Nanobody design against an RNI-like protein from Pseudocohnilembus persalinus

Target sequence: MSDESSMYISNGIKELKNLINLNLKLSSNQISDQGAKYISEGIKKLKNLTNLNLDLSVNRISDQGAEYISEGIKESKNLTDLNLNFKYCKISEQFAKHISDITQGWEIFNNQVMSQ

Starting nanobody (VHH) sequence: EVQLVESGGGLVQPGGSLRLSCAASGRTSSIKAMAWFRQAPGQEREFVAGIIFLGGRKLYADSVRGRFTNSRDNSKNTLYLQMNSLRAEDTAVYYCAAKVSSNGRLVDEAEAYDYWGQGTLVTVSS

Predicted complex (target, then binder):
């Protein structure tokens, strides 16, 4: 169900090459790192994507799976809006900070200004 | 809600350098990208350089790649354009632009941007 469904979602979104907004609500689906990899590969193909909302909360994603998602997001060169939720996954505290720095640069950029 | 003020334009000889600044004020936390566009007399406004705040990705028009450098300072409220090896064809009014909206436009398109500065003139002439 979880990882296999992620593969079918990935294959489906790959065909929507002109998609500009993607909202994936995948909370509580027992998705593992392999499922995260499938999702990442699908996102990488969306060359015109500017907005991504990805809820992966309450799944079995570890540091490796979060890294896969991070790499997919980095490949989305036109992405300007990102909401990414890994709450209640199996990500270490150290790696959660690393992912937050990379995938939520918008928030980190703003927080750095405020902390001066 | 966002105000942009450019500075640093002027007269320079071919091969010279200038540094443009764009000071942003107001609701700057909502900015998703900033860019420099330019417009020569009788020409359409064209993309020069941009930065997407998410991930800090920098983009350059082919005509300026390797000569111009886009950057932000630690305050993140000021965008800079370092222009080196200037040529006569770089003569234009340079505009700073800020994207706040989620309009689906690519950051090298003028239509992506919601706020514009008044422009600063750069003249490259011997």
């Amino acid at each position: 169900m979880s990882d296999e469904s992620s593969m079918y979602i990935s294959n489906g979104i790959k065909e929507l090459k002109n998609l500009i907004n993607l909202n994936l609500k995948l909370s509580s689906n027992q998705i593992s790192d392999q499922g995260a990899k499938y999702i990442s590969e699908g996102i990488k193909k969306l060359k015109n994507l500017t907005n991504l909302n990805l809820d992966l909360s309450v799944n079995r994603i570890s540091d490796q799976g979060a890294e896969y998602i991070s790499e997919g997001i980095k490949e989305s060169k036109n992405l300007t809006d990102l909401n990414l939720n890994f709450k209640y996954c199996k990500i270490s505290e150290q790696f959660a900070k690393h992912i937050s720095d990379i995938t939520q640069g918008w928030e980190i950029f703003n927080n750095q200004v405020m902390s001066q | 809600e966002v105000q942009l003020v450019e500075s640093g334009g002027g007269l320079v000889q071919p091969g010279g350098s200038l540094r443009l600044s764009c000071a942003a004020s107001g609701r700057t936390s909502s900015i998703k990208a900033m860019a420099w566009f330019r417009q020569a007399p009788g020409q359409e406004r064209e993309f020069v350089a941009g930065i997407i705040f998410l991930g800090g990705r920098k983009l350059y028009a082919d005509s300026v790649r390797g000569r111009f450098t886009n950057s932000r300072d630690n305050s993140k409220n000021t965008l800079y354009l370092q222009m080196n090896s200037l040529r006569a064809e770089d003569t234009a009014v340079y505009y700073c632009a800020a994207k706040v909206s989620s309009n689906g436009r690519l950051v090298d398109e003028a239509e992506a941007y919601d706020y514009w500065g008044q422009g600063t003139l750069v003249t490259v002439s011997s």

The starting design sat on the target's Lys77 to Thr80 loop and the following strand residues, Asp81 and Leu82. The binder's CDR2 lay along this stretch, while its Lys32 (CDR1) formed a salt bridge with target Asp81 and its Ser102 (CDR3) hydrogen-bonded to the same residue. Numbering is sequential along each chain and follows no antibody scheme. All structures and binding effects here came from computation, not measurement. Each trial was built on and compared with the reference, the best design up to that point.

Trial 1 made p.Ser29His in CDR1, which left predicted binding about the same. Neither serine nor histidine held a steady contact with the target, so the larger side chain apparently had little to act on. The edit was not kept.

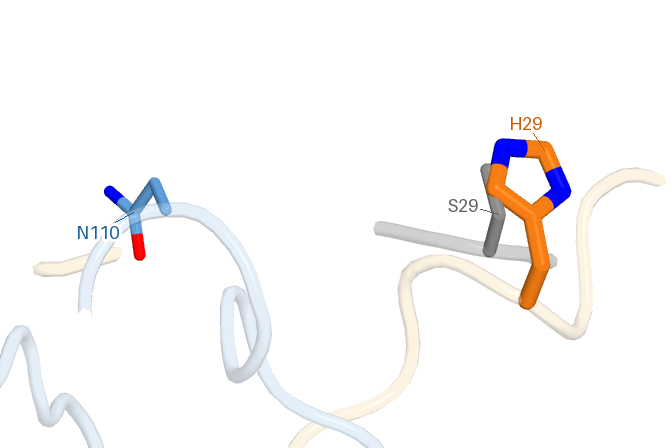
The p.Ser29His edit near target Asn110, with the old side chain gray, the new one orange and target residues blue. Only one of the repeated predictions is pictured each time, with dashes for its possible hydrogen bonds; the text counts only contacts that most of the models share.

Trial 2 combined p.Ser30Tyr in CDR1 with p.Ile52Gln in CDR2 and gave a poorer predicted binder. Ser30 had made no lasting contact, whereas Ile52 had packed against target Asn78 and Thr80. The variant could not be placed confidently on the target. A polar amide may have suited that packing spot less well, but the tyrosine could also have been responsible. Both edits were dropped.

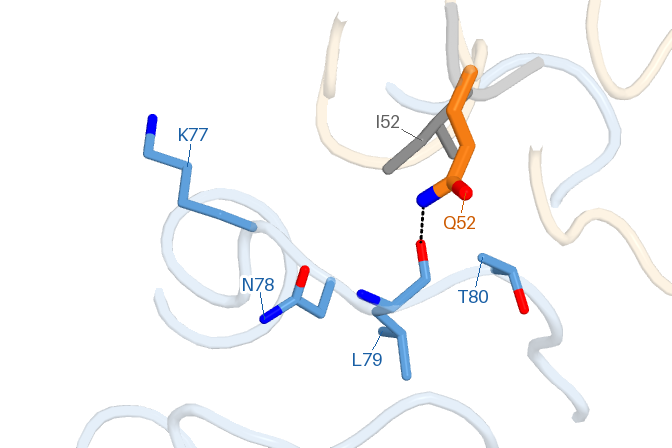
The p.Ile52Gln edit beside target Lys77, Asn78, Leu79 and Thr80.

In trial 3, p.Gly55Phe in CDR2 was predicted to improve binding. Glycine had only grazed target Gly105, but the phenyl ring lay against Ile73, Lys74, Ile102 and Thr103 on the target's helices. The pose shifted, and binder Leu54 also reached target Thr103. The ring probably helped by covering nonpolar surface that glycine, with no side chain, had left open. This design became the reference.

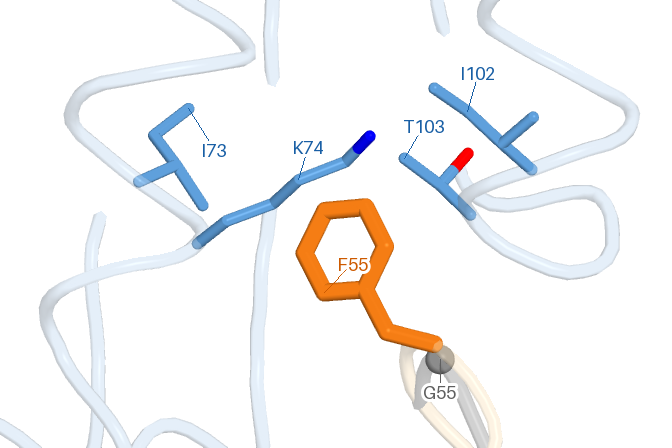
The p.Gly55Phe edit with target Ile73, Lys74, Ile102 and Thr103.

Trial 4 paired p.Phe53Lys in CDR2 with p.Gly104Met in CDR3, and the result was more likely to bind, by the model. Phe53 had scarcely met target Gln104, while Lys53 rested on target Trp106, a ring well suited to lysine's long hydrocarbon stem. Binder Gly104 had skimmed target Ile20, Thr50 and Asn51; the flexible, nonpolar methionine packed against Ile20 and Asn21. The pose moved again, bringing binder Ile31 and Ile51 onto target Trp106. Neither edit could be credited alone, and both entered the reference.

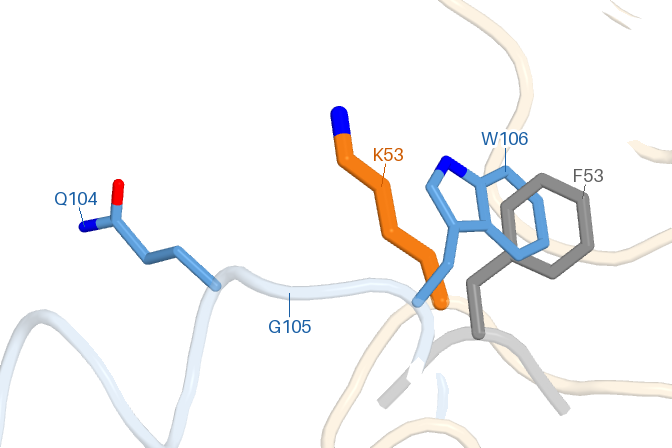
The p.Phe53Lys edit with target Gln104, Gly105 and Trp106.

Trial 5 introduced p.Ile52Glu and p.Arg57Tyr, both in CDR2, which together were expected to hurt binding greatly. Ile52 had packed on target Asn78 and Thr80, and Arg57 had lain along target Lys77 while hydrogen-bonding to the backbone of target Lys74. No reliable pose emerged for the variant. Burying a carboxylate or losing arginine's reach to the backbone could each have been costly. The reference stood.

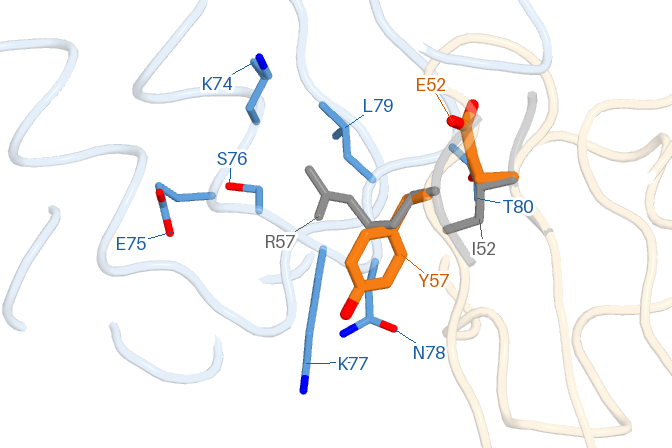
The p.Arg57Tyr and p.Ile52Glu edits, laid onto the earlier design's pose, beside target Lys74 to Thr80.

Trial 6, p.Arg57Asp in CDR2 with p.Leu106Ile in CDR3, produced a far poorer predicted binder. Its position on the target was uncertain. Aspartate is short and cannot donate arginine's hydrogen bond to a backbone carbonyl, which may have outweighed any attraction to the target's lysines. Isoleucine's different branching might also have disturbed the packing of Leu106 on target Asn48 and Asn78. The effects could not be separated, and neither edit was retained.

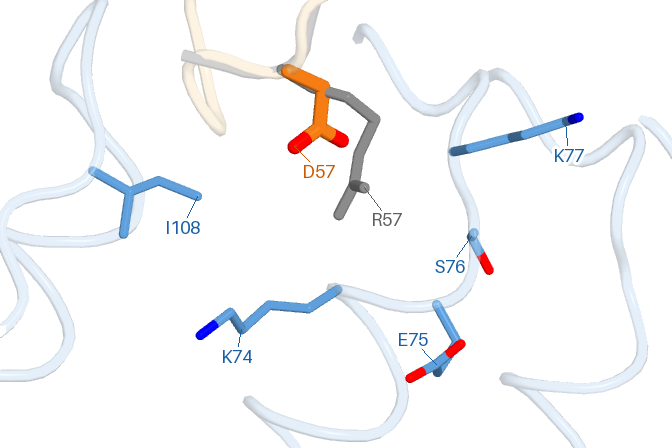
The p.Arg57Asp edit, laid onto the earlier design's pose, near target Lys74 to Lys77 and Ile108.

In trial 7, p.Ala33Tyr in CDR1 was predicted to impair binding severely. Alanine had just brushed target Trp106, and with tyrosine the model found no convincing pose. There may have been too little room for a ring, either at the interface or within the nanobody. Ala33 stayed.

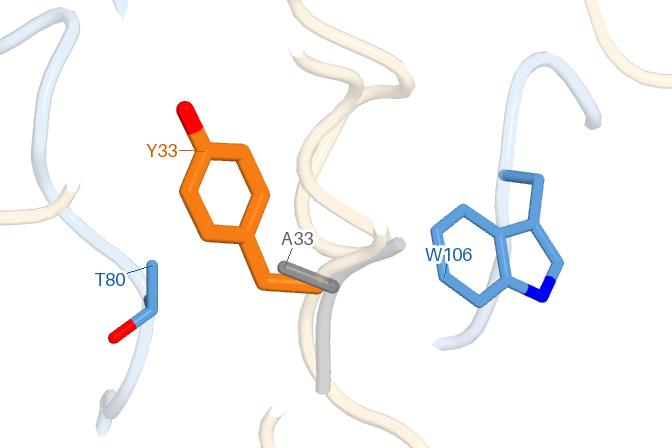
The p.Ala33Tyr edit near target Thr80 and Trp106.

Trial 8 tested p.Ile52Leu in CDR2, with no appreciable change in predicted binding. Leucine packed on target Asn78 and Thr80 as isoleucine had, consistent with their similar size and hydrophobicity. Binder Met104 gained contact with target Asn51, and binder Val107 with target Asn78, without evident benefit. The reference kept isoleucine.

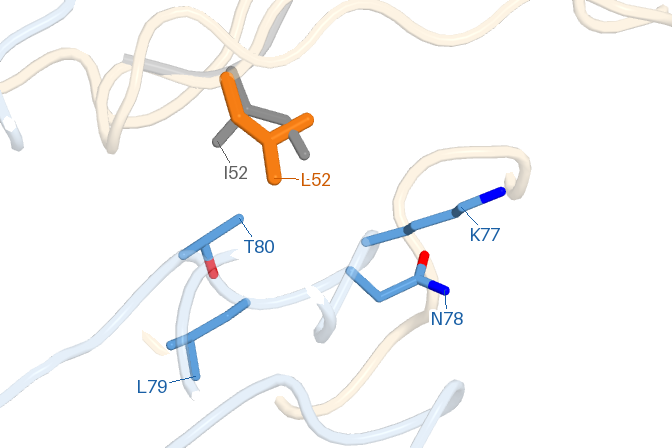
The p.Ile52Leu edit beside target Lys77 to Thr80.

Trial 9 made p.Leu106Phe in CDR3, and this was expected to help binding. Leucine had packed against target Asn48 and Asn78; phenylalanine kept both and extended to Thr50. A broad, flat ring plausibly covered these loop residues more fully, since amide and threonine side chains offer packing surface despite being polar. Binder Lys53 also gained contact with target Gln104. The edit was carried into the reference.

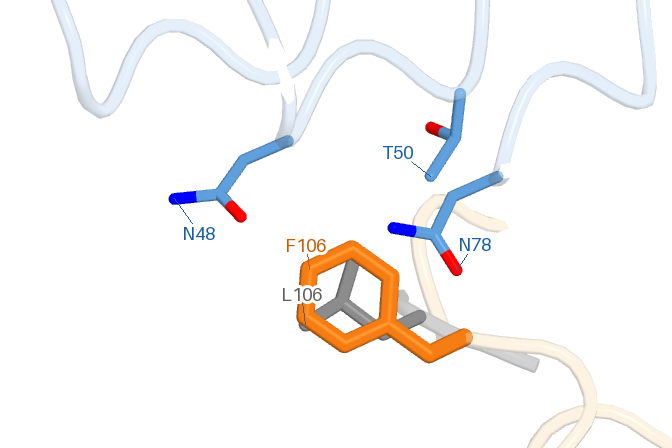
The p.Leu106Phe edit with target Asn48, Thr50 and Asn78.

With p.Lys58His in CDR2, trial 10 was about as likely to bind as the reference, by the model. Lysine had no stable target contact, while histidine hydrogen-bonded to target Glu107. The new bond may have done little more than replace bonds to water. The edit was not adopted.

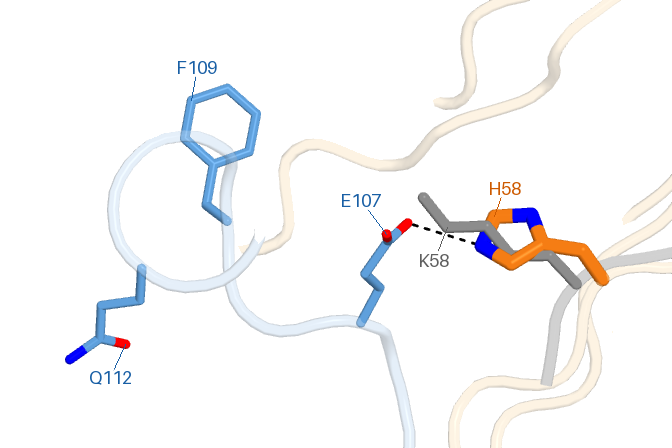
The p.Lys58His edit with target Glu107, Phe109 and Gln112.

In trial 11, p.Leu54Lys in CDR2 made the design much less likely to bind, by the model. Leu54 had nestled among target Leu79, Leu82 and Thr103, and the lysine variant had no dependable pose. Putting a charge into this largely hydrophobic patch was the likely cause. Leucine was retained.

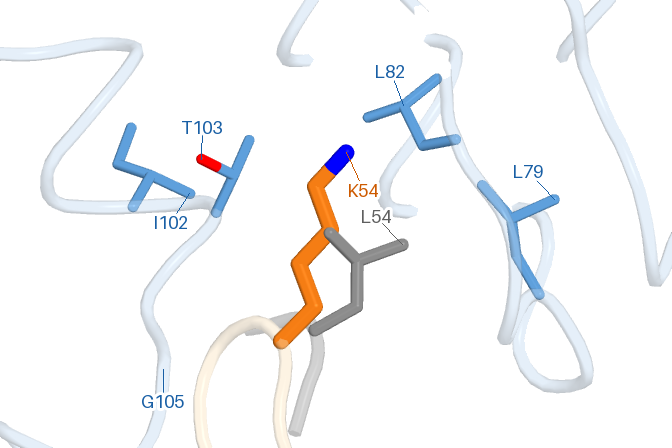
The p.Leu54Lys edit, laid onto the earlier design's pose, among target Leu79, Leu82, Ile102, Thr103 and Gly105.

Trial 12 made p.Ile52Ala in CDR2, yielding a poorer predicted binder. Isoleucine had packed on target Thr80, whereas alanine lost that contact and only grazed target Trp106. Given leucine's earlier neutral result, the position seemed to need nonpolar bulk more than one exact shape. The edit was discarded.

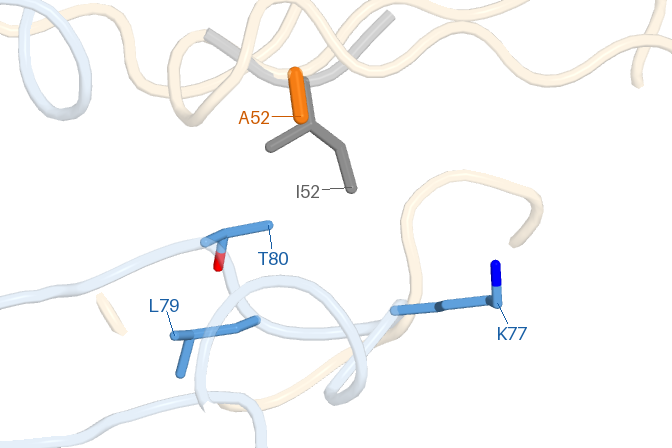
The p.Ile52Ala edit near target Lys77, Leu79 and Thr80.

In trial 13, p.Lys53Arg in CDR2 was expected neither to help nor to hurt. Lysine had packed on target Gln104 and Trp106. Arginine stayed on the tryptophan and hydrogen-bonded to the Gln104 backbone, suggesting that either long, basic side chain could serve. The reference was unchanged.

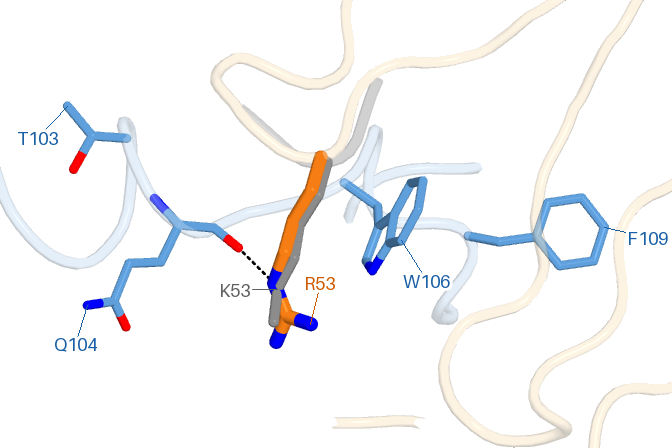
The p.Lys53Arg edit with target Thr103, Gln104, Trp106 and Phe109.

Trial 14, p.Lys99Thr in CDR3, was predicted to impair binding. Lysine had rested against target Thr80, which the shorter threonine did not steadily reach. Binder Ser102 also lost its hydrogen bond to target Asp81 and traded its backbone bond with target Asn51 for a different bond to that residue. Lys99 may therefore have helped position the CDR3 loop, and it was kept.

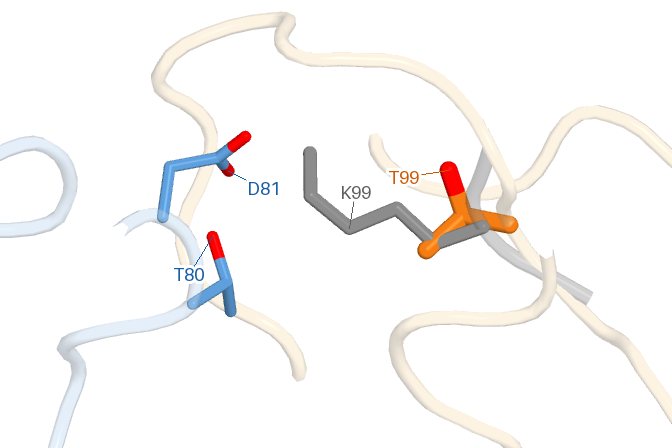
The p.Lys99Thr edit beside target Thr80 and Asp81.

Trial 15 combined p.Ile51Trp in CDR2 with p.Phe106Ser in CDR3, and the pair was expected to hurt binding. Binder Trp51 did not maintain isoleucine's contact with target Trp106. Serine barely reached target Thr50 and Asn78, which phenylalanine had covered along with Asn48. The pose shifted, and the binder's framework residues Arg72 and Asn74 came away from target Trp106. Lost packing at either site could explain the result, and neither edit was kept.

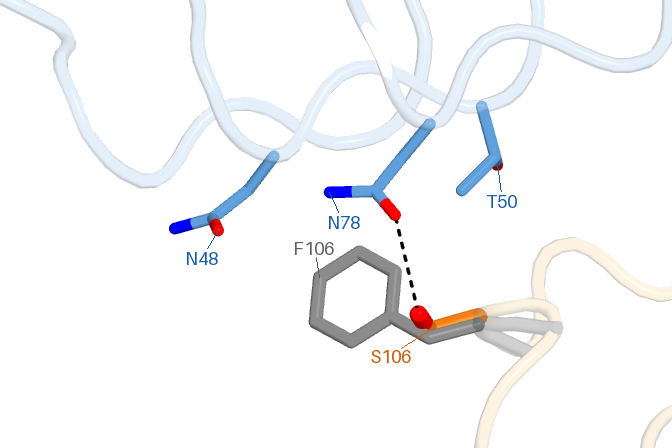
The p.Phe106Ser edit with target Asn48, Thr50 and Asn78.

The best design overall was that of trial 9, carrying p.Phe53Lys, p.Gly55Phe, p.Gly104Met and p.Leu106Phe. It was a far better predicted binder than the start, with moderate confidence in its modelled interface.

Final sequence: EVQLVESGGGLVQPGGSLRLSCAASGRTSSIKAMAWFRQAPGQEREFVAGIIKLFGRKLYADSVRGRFTNSRDNSKNTLYLQMNSLRAEDTAVYYCAAKVSSNMRFVDEAEAYDYWGQGTLVTVSS

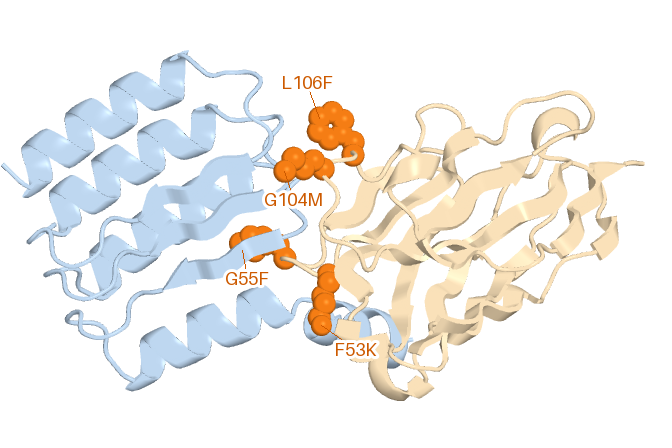
The whole final complex, with the target pale blue, the binder pale orange and side chains that differ from the start as orange spheres.

The predictions favored a binder with a hydrophobic CDR2 core: isoleucine or leucine at 52 against target Thr80, leucine at 54 against target Leu79 and Leu82, and phenylalanine at 55 against the target's helices. Lysine or arginine suited position 53 beside target Trp106, which was also covered by binder Ile31, Ile51, Arg72 and Asn74. In CDR3, they favored phenylalanine at 106 and the long Lys99, with Met104 supported only as part of a pair. The best design also preserved binder Arg57's bonds to the target backbone and the bonds from binder Lys32 and Ser102 to target Asp81.

The predictions argued against a charge at binder position 54, a bulky ring at 33, and short side chains at 52 or 99. Polar residues at 52, replacements for Arg57, tryptophan at 51 and serine or isoleucine at 106 were also suspect, though tested only in pairs. Overall, the model favored fuller packing on this target, while an added hydrogen bond alone brought no clear gain.